Biochemist: The target is a bacterial GrpB domain, a predicted nucleotidyltransferase of the UPF0157 family: MNVNVVTYSSEWKIWFKNLSCNLSDALRDVSCRIEHVGSTSVEGLDSKPIIDIDIILEDFDGFEPAKKTLEGIGYCHRGNLGLEGREMFEISNPIHPHNLYVCDPHALAVKNHLVFREHLRSHPGIAKKYARLKHELAEKYPHDVDTYCEAKTEFISSILSQCDFSLTEIYAIKKANKVE

The starting design is a 68-residue minibinder: QSLVDMALELVMDIMERMVRIEMSGGKGPQAAADAAQNAKDLERFKSALDAMSPQEEEMFLNILANIR

This is the structural model for those sequences.
Amino acid sequence: MNVNVVTYSSEWKIWFKNLSCNLSDALRDVSCRIEHVGSTSVEGLDSKPIIDIDIILEDFDGFEPAKKTLEGIGYCHRGNLGLEGREMFEISNPIHPHNLYVCDPHALAVKNHLVFREHLRSHPGIAKKYARLKHELAEKYPHDVDTYCEAKTEFISSILSQCDFSLTEIYAIKKANKVE
Amino acid sequence: QSLVDMALELVMDIMERMVRIEMSGGKGPQAAADAAQNAKDLERFKSALDAMSPQEEEMFLNILANIR
């Protein structure tokens, strides 16, 4: 799959609104929040034009009702992909490209997603540096999204291994970034 | 100004230079300059980490775990 990092588009807010309205209507009987996360949720942050969505349940006992609802509107459950408390769902021919996750409210992944979004929203200089880095990585790895993502992870791991981080801490970061 | 922000900027700057070095095959005066700057910035990064509170380190790692 080709890597396509593009300039931030205000249309991504509209894409999310459209997706979230459909999801909210379908999930009206499930207590949850629907959050726009990932790079497309940060104004001015260039990224792949794919909306990341967290459906954060009020209580994870609501997972089976949420799963049945999503399957009823055409999503397929793909599992947690190695990250506890974050369950991926896919749909054929979506109205807008997106990754959908149903999340335990206490999952580390949810905390990471929200901390990332809020920090970059309040720090445009950091978001701009990150956008520039993405363009350079996409230039180097233009034809393989998996290689592009793996390279980011390996660069981070290389830097951290030269510091006093434990192998457990480095492994946790590699695992968190690998699932994209 | 925060230690978390400094550490994030340093990591991103180091990564950017690592990508450029690899794209050039590790050769030439620019690759050598980038490598030298990365060595300096790595020491600054280590110093920032050493100065962090546990709460600051946790925030930094949570943000870093979502860089993709």

How does it sit?

Structural biologist: Its first helix lays Met12, Ile14, Met15, Met18 and Val19 along a largely nonpolar target surface that includes Tyr130, Leu133, Phe155 and Ile159. Its second reaches the target loop around Cys163 and Phe165. Its third meets target Val115, Phe116 and His119, ending in a short tail near Tyr130. These structures and all the outcomes come from a predictive model, so real binding may differ.

Biochemist: What does I14V do?

Structural biologist: The mutant ranks about the same. Valine is a carbon shorter but still reaches target Ile159 from the first helix, though binder Leu42 loses contact with target Gln162. The start remains the working design.

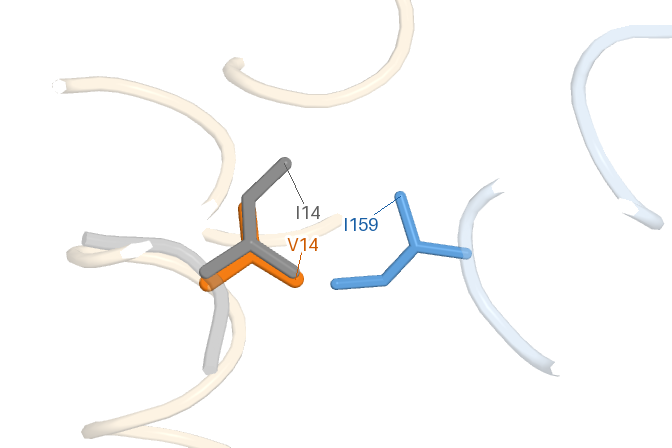
I14V beside target Ile159, with the old side chain gray, the new one orange and the target's residues blue. These views use one predicted model apiece and draw its polar contacts as dashes; a bond that most other predictions lack is treated as absent in the text.

Biochemist: And D13Q, next door?

Structural biologist: Predicted binding is essentially unchanged. Aspartate forms a salt bridge with target Lys129, whereas neutral glutamine only grazes it, suggesting that this charge pair is dispensable.

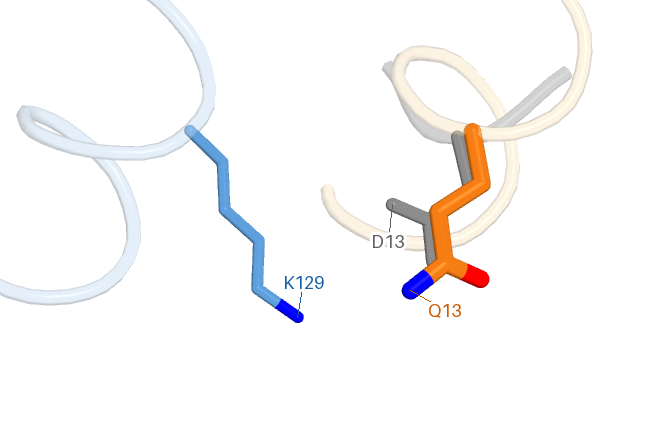
D13Q with target Lys129.

Biochemist: What about M23Q, farther along that helix?

Structural biologist: The calculation has no real preference. Methionine lies against target Glu139 and Lys140, and glutamine keeps only Lys140. Such charged surroundings plausibly accept a polar side chain as readily as a greasy one.

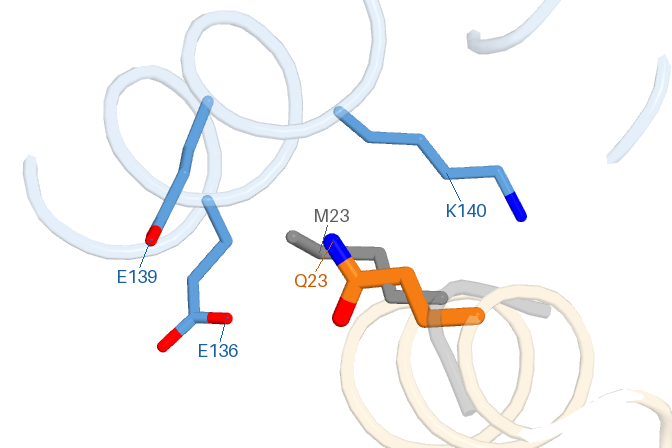
M23Q with target Glu136, Glu139 and Lys140.

Biochemist: How does E57R fare in the third helix?

Structural biologist: It ranks higher and becomes the working design. Glutamate sits near another negative charge, target Glu169. Arginine makes a salt bridge there instead, hydrogen-bonds to the backbone of target Asp164 and rests against Phe165. Relief of repulsion and the added contacts could both contribute.

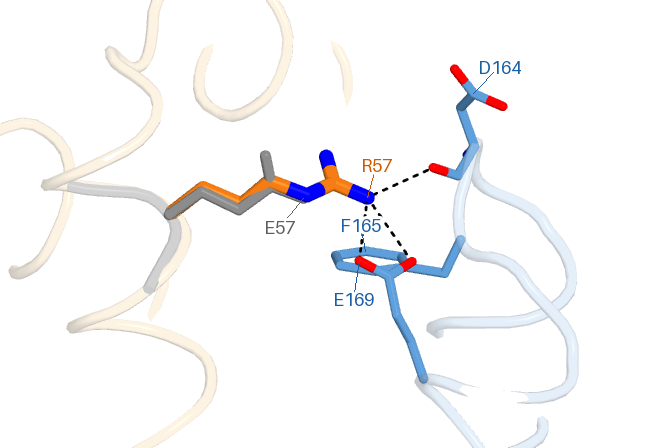
E57R with target Asp164, Phe165 and Glu169.

Biochemist: What happens with N66H, at that helix's end?

Structural biologist: Predicted binding is weaker, so the edit is dropped. Asparagine touches target Asn112, His113 and Phe116. Histidine loses His113, and binder Leu64 and Ile67 lose backbone hydrogen bonds to target Asn177. The bulkier ring may displace the neighboring backbone.

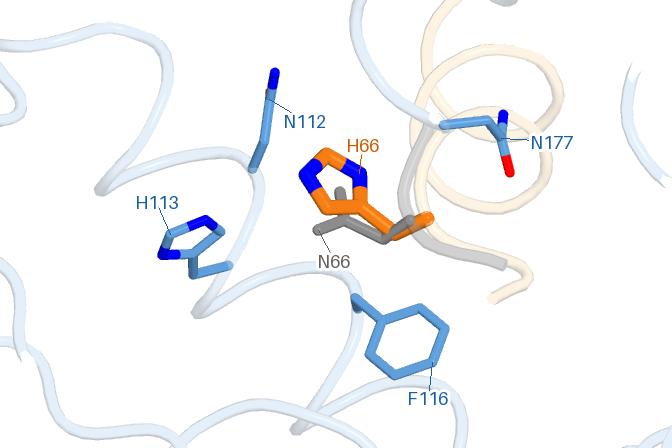
N66H with target Asn112, His113, Phe116 and Asn177.

Biochemist: And M12G, in the first helix?

Structural biologist: It ranks about level and is not kept. Methionine's packing against target Ile126, Lys129 and Tyr130 disappears, while Gly12 and binder Leu8 gain backbone hydrogen bonds to Tyr130. Those may offset the missing side chain.

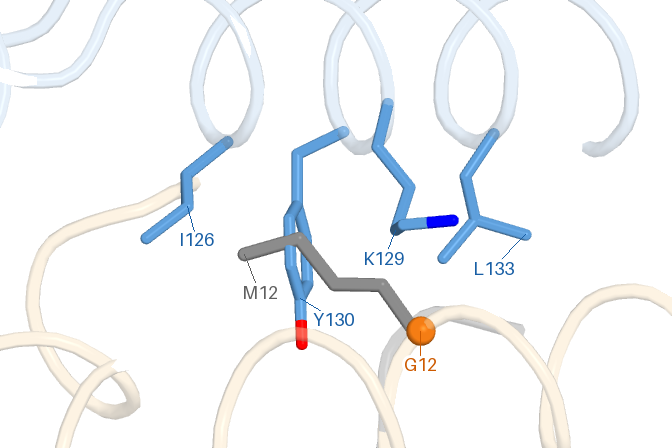
M12G with target Ile126, Lys129, Tyr130 and Leu133.

Biochemist: What does R57H give?

Structural biologist: Much the same rank, so arginine stays. Histidine keeps the contact with target Phe165 without the salt bridge or backbone hydrogen bond. I infer that the earlier gain owes more to removing glutamate, or to covering Phe165, than to pairing with target Glu169.

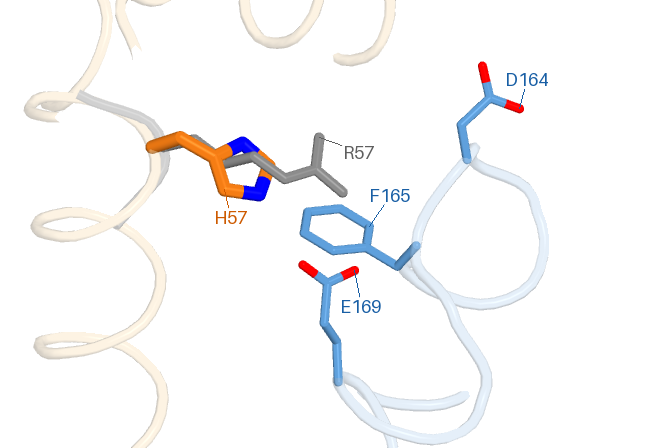
R57H with target Asp164, Phe165 and Glu169.

Biochemist: How about I67M, in the tail?

Structural biologist: The calculation favors it, and it joins E57R in the working design. Backbone hydrogen bonds to target Tyr130, Lys152 and Asn177 persist, as does packing against Tyr130, but the Ile156 contact goes. Among shifts elsewhere, binder Glu22 gains a hydrogen bond to target Tyr141. Unbranched methionine may settle more easily, though the local contacts don't explain the gain.

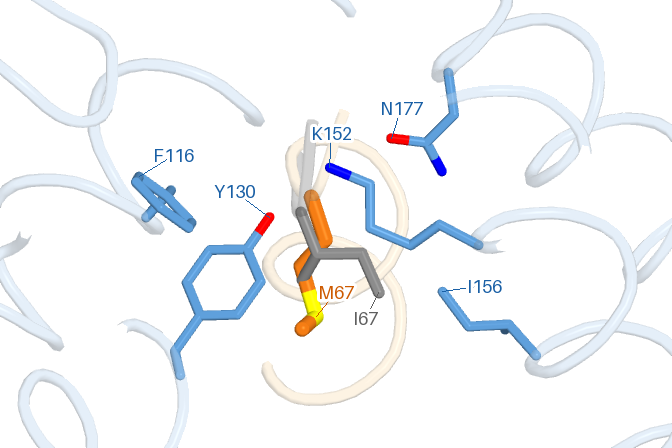
I67M with target Phe116, Tyr130, Lys152, Ile156 and Asn177.

Biochemist: And N66G?

Structural biologist: Predicted binding is stronger, and this edit is carried forward too. Glycine gives up asparagine's packing and merely brushes target Asn112 and Phe116, but its binder neighbors gain contacts: Ala65 with Asn112, and Met67 with Phe116. Since histidine is disfavored here, a small residue probably leaves the helix end room to settle.

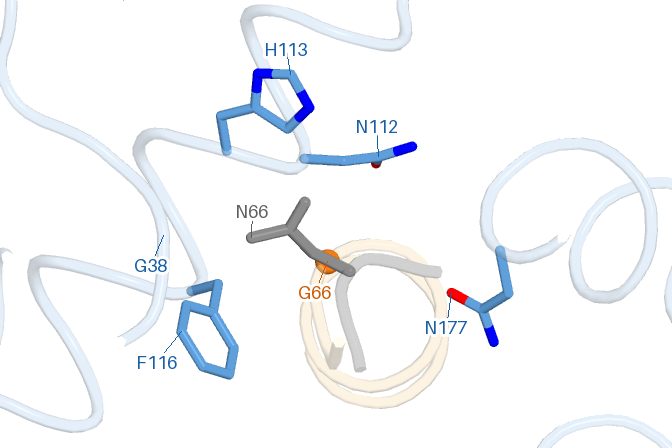
N66G with target Gly38, Asn112, His113, Phe116 and Asn177.

Biochemist: What does D5E do, early in the first helix?

Structural biologist: The rank hardly moves, and aspartate stays. It hydrogen-bonds to target His119 and His123 and touches Ile126, whereas the longer glutamate simply leans on His123. New contacts elsewhere, including binder Leu8 with target His119, may compensate.

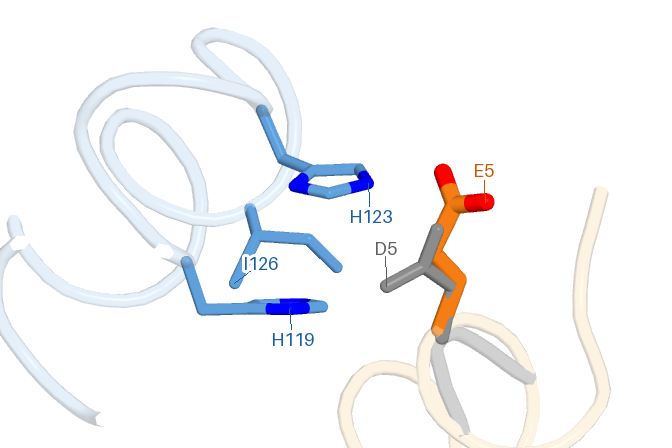
D5E with target His119, His123 and Ile126.

Biochemist: And M59Y, in the third helix?

Structural biologist: It is neither favored nor disfavored. Tyrosine retains methionine's contact with target His119, adds a hydrogen bond to it and reaches Val115. Meanwhile binder Phe60 loses target Phe165, so the gains and losses may cancel. Methionine is retained.

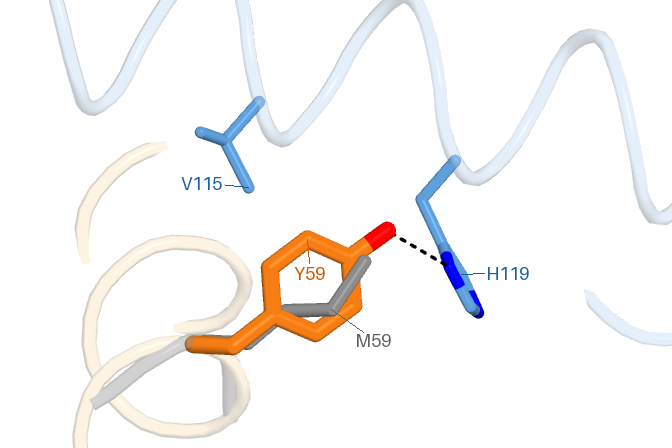
M59Y with target Val115 and His119.

Biochemist: How does V4L compare?

Structural biologist: This mutant ranks alongside the working design and is set aside. Near the binder's N-terminus, valine scarcely reaches target His119, while the longer leucine lies against it. That extra contact apparently adds little.

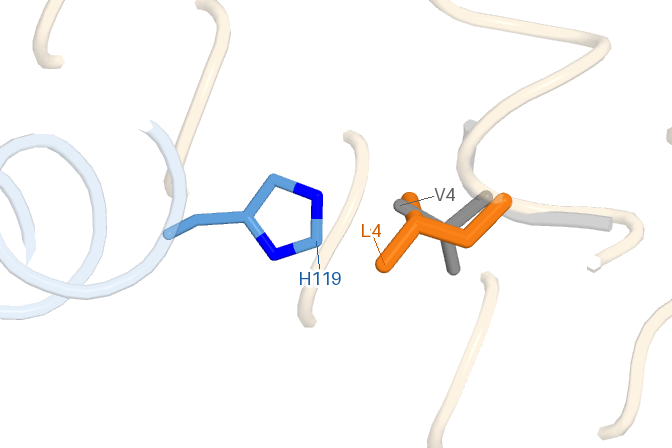
V4L with target His119.

Biochemist: What about I63N?

Structural biologist: It ranks lower, so isoleucine stays. From the third helix, isoleucine covers target Val115 and His119. Asparagine keeps only His119, and binder Met59 loses its own contact with that histidine. A polar amide is probably a poor substitute beside the hydrocarbon side chain of Val115.

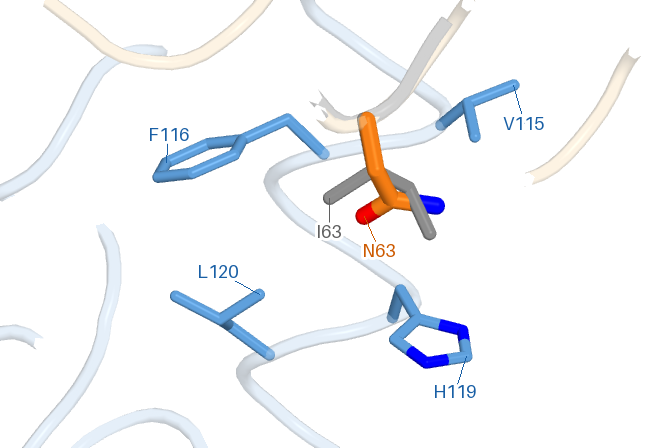
I63N with target Val115, Phe116, His119 and Leu120.

Biochemist: And K46S, in the second helix?

Structural biologist: Predicted binding stays about the same, and the edit is not adopted. Lysine rests against target Cys163, which the short serine hardly reaches. That contact seems to carry little weight.

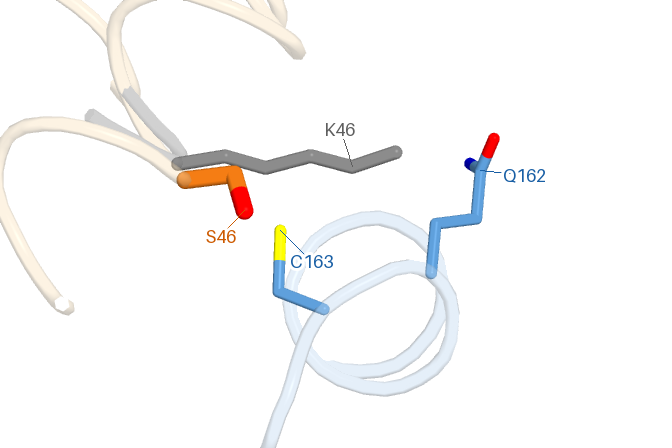
K46S with target Gln162 and Cys163.

Biochemist: What comes of N62Q?

Structural biologist: No appreciable change in rank. The longer amide keeps target Val115 and adds Asn112, while nearby on the third helix, binder Glu58 loses its salt bridge to target Lys111. It may be an even trade, and asparagine remains.

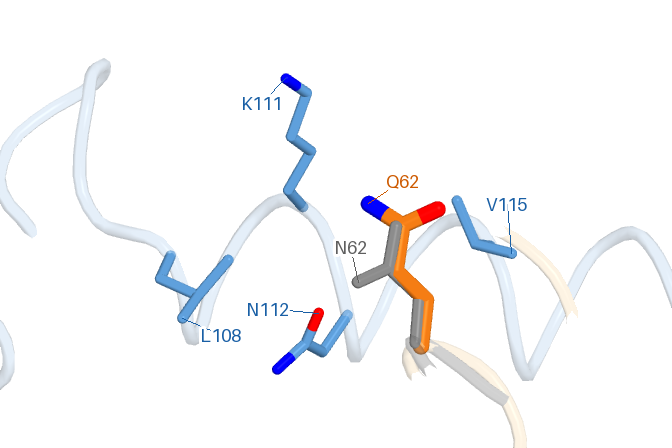
N62Q with target Leu108, Lys111, Asn112 and Val115.

Biochemist: How does K46R fare?

Structural biologist: The calculation rates it about equally, so lysine stays. Arginine exchanges the contact with target Cys163 for a hydrogen bond to the backbone of Gln162. Together with serine, this suggests tolerance for differences in both length and charge.

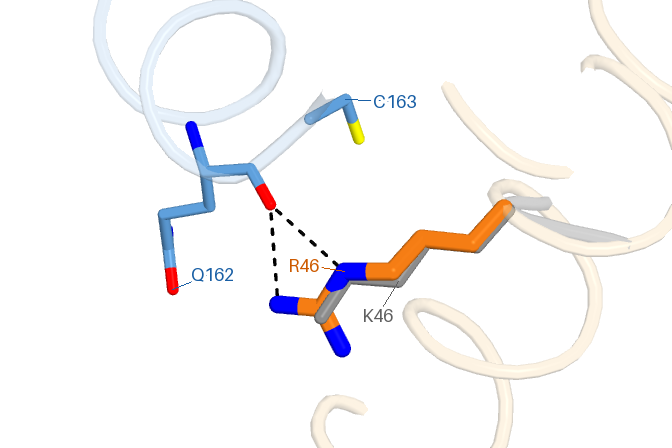
K46R with target Gln162 and Cys163.

Biochemist: And L8N, in the first helix?

Structural biologist: Predicted binding is far weaker, and leucine is kept. Asparagine still touches target Ile126, as leucine does, and adds a hydrogen bond to His119. However, binder Asp5 loses its hydrogen bond to His119 and its contact with Ile126, and binder Met12 leaves target Leu133. Since D5E loses those Asp5 contacts harmlessly, the likelier cost is placing a polar amide in a nonpolar spot.

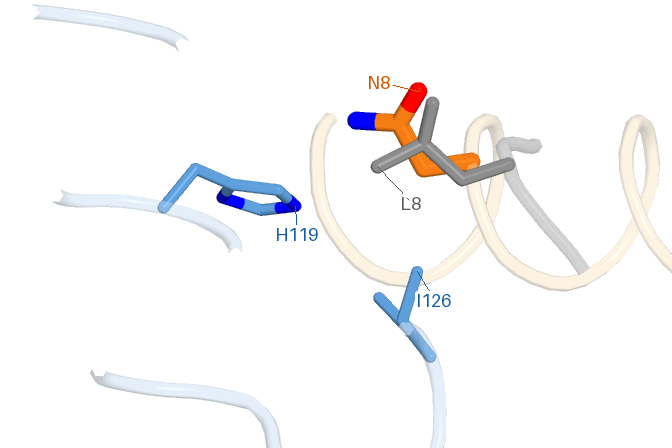
L8N with target His119 and Ile126.

Biochemist: What does L49Y do?

Structural biologist: It ranks roughly even, leaving the working design as it is. From the second helix, leucine touches target Cys163 and Phe165, while tyrosine keeps only Phe165. Binder Arg57 also loses its contacts with target Asp164 and Phe165, so the ring seems to be accommodated without benefit.

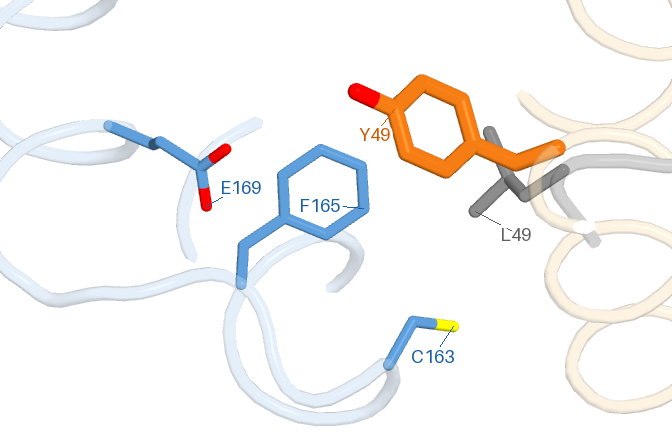
L49Y with target Cys163, Phe165 and Glu169.

Biochemist: Which design ranks highest overall?

Structural biologist: The one carrying E57R+N66G+I67M, which ranks far above the start and has a confidently predicted interface: QSLVDMALELVMDIMERMVRIEMSGGKGPQAAADAAQNAKDLERFKSALDAMSPQEREMFLNILAGMR

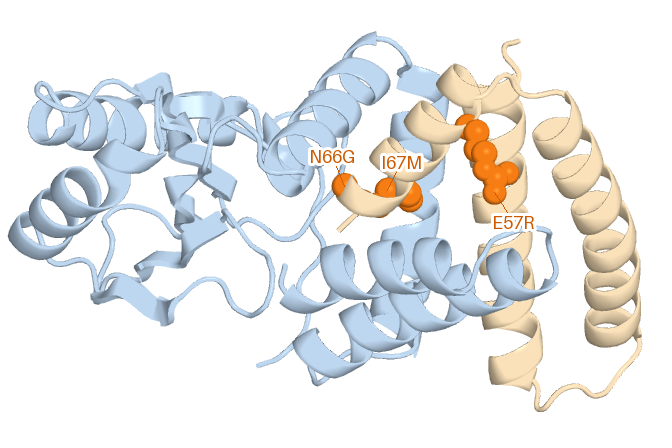
The whole final complex, with the target pale blue, the binder pale orange and the changed side chains of E57R+N66G+I67M as orange spheres.

Biochemist: So what does this target want from a binder?

Structural biologist: The predictions favor nonpolar side chains at binder positions 8 and 63, with leucine against target Ile126 and isoleucine against target Val115 and His119. Asparagine is disfavored at both, especially at 8, despite its new hydrogen bond. Binder Met15, Met18, Phe45 and Leu64 cover more of the modelled nonpolar interface, around target Phe155, Ile159 and Leu160, though no mutant tests them.

At binder position 57, the calculation prefers arginine or histidine to an acid facing target Glu169. It favors glycine at 66, where histidine is best avoided, and methionine over isoleucine at 67. Positions 4, 5, 12, 13, 14, 23, 46, 49, 59 and 62 tolerate the edits tried without gaining from them. Overall, the predictions favor keeping the nonpolar anchors, avoiding like charge at 57 and leaving room at the end of the third helix.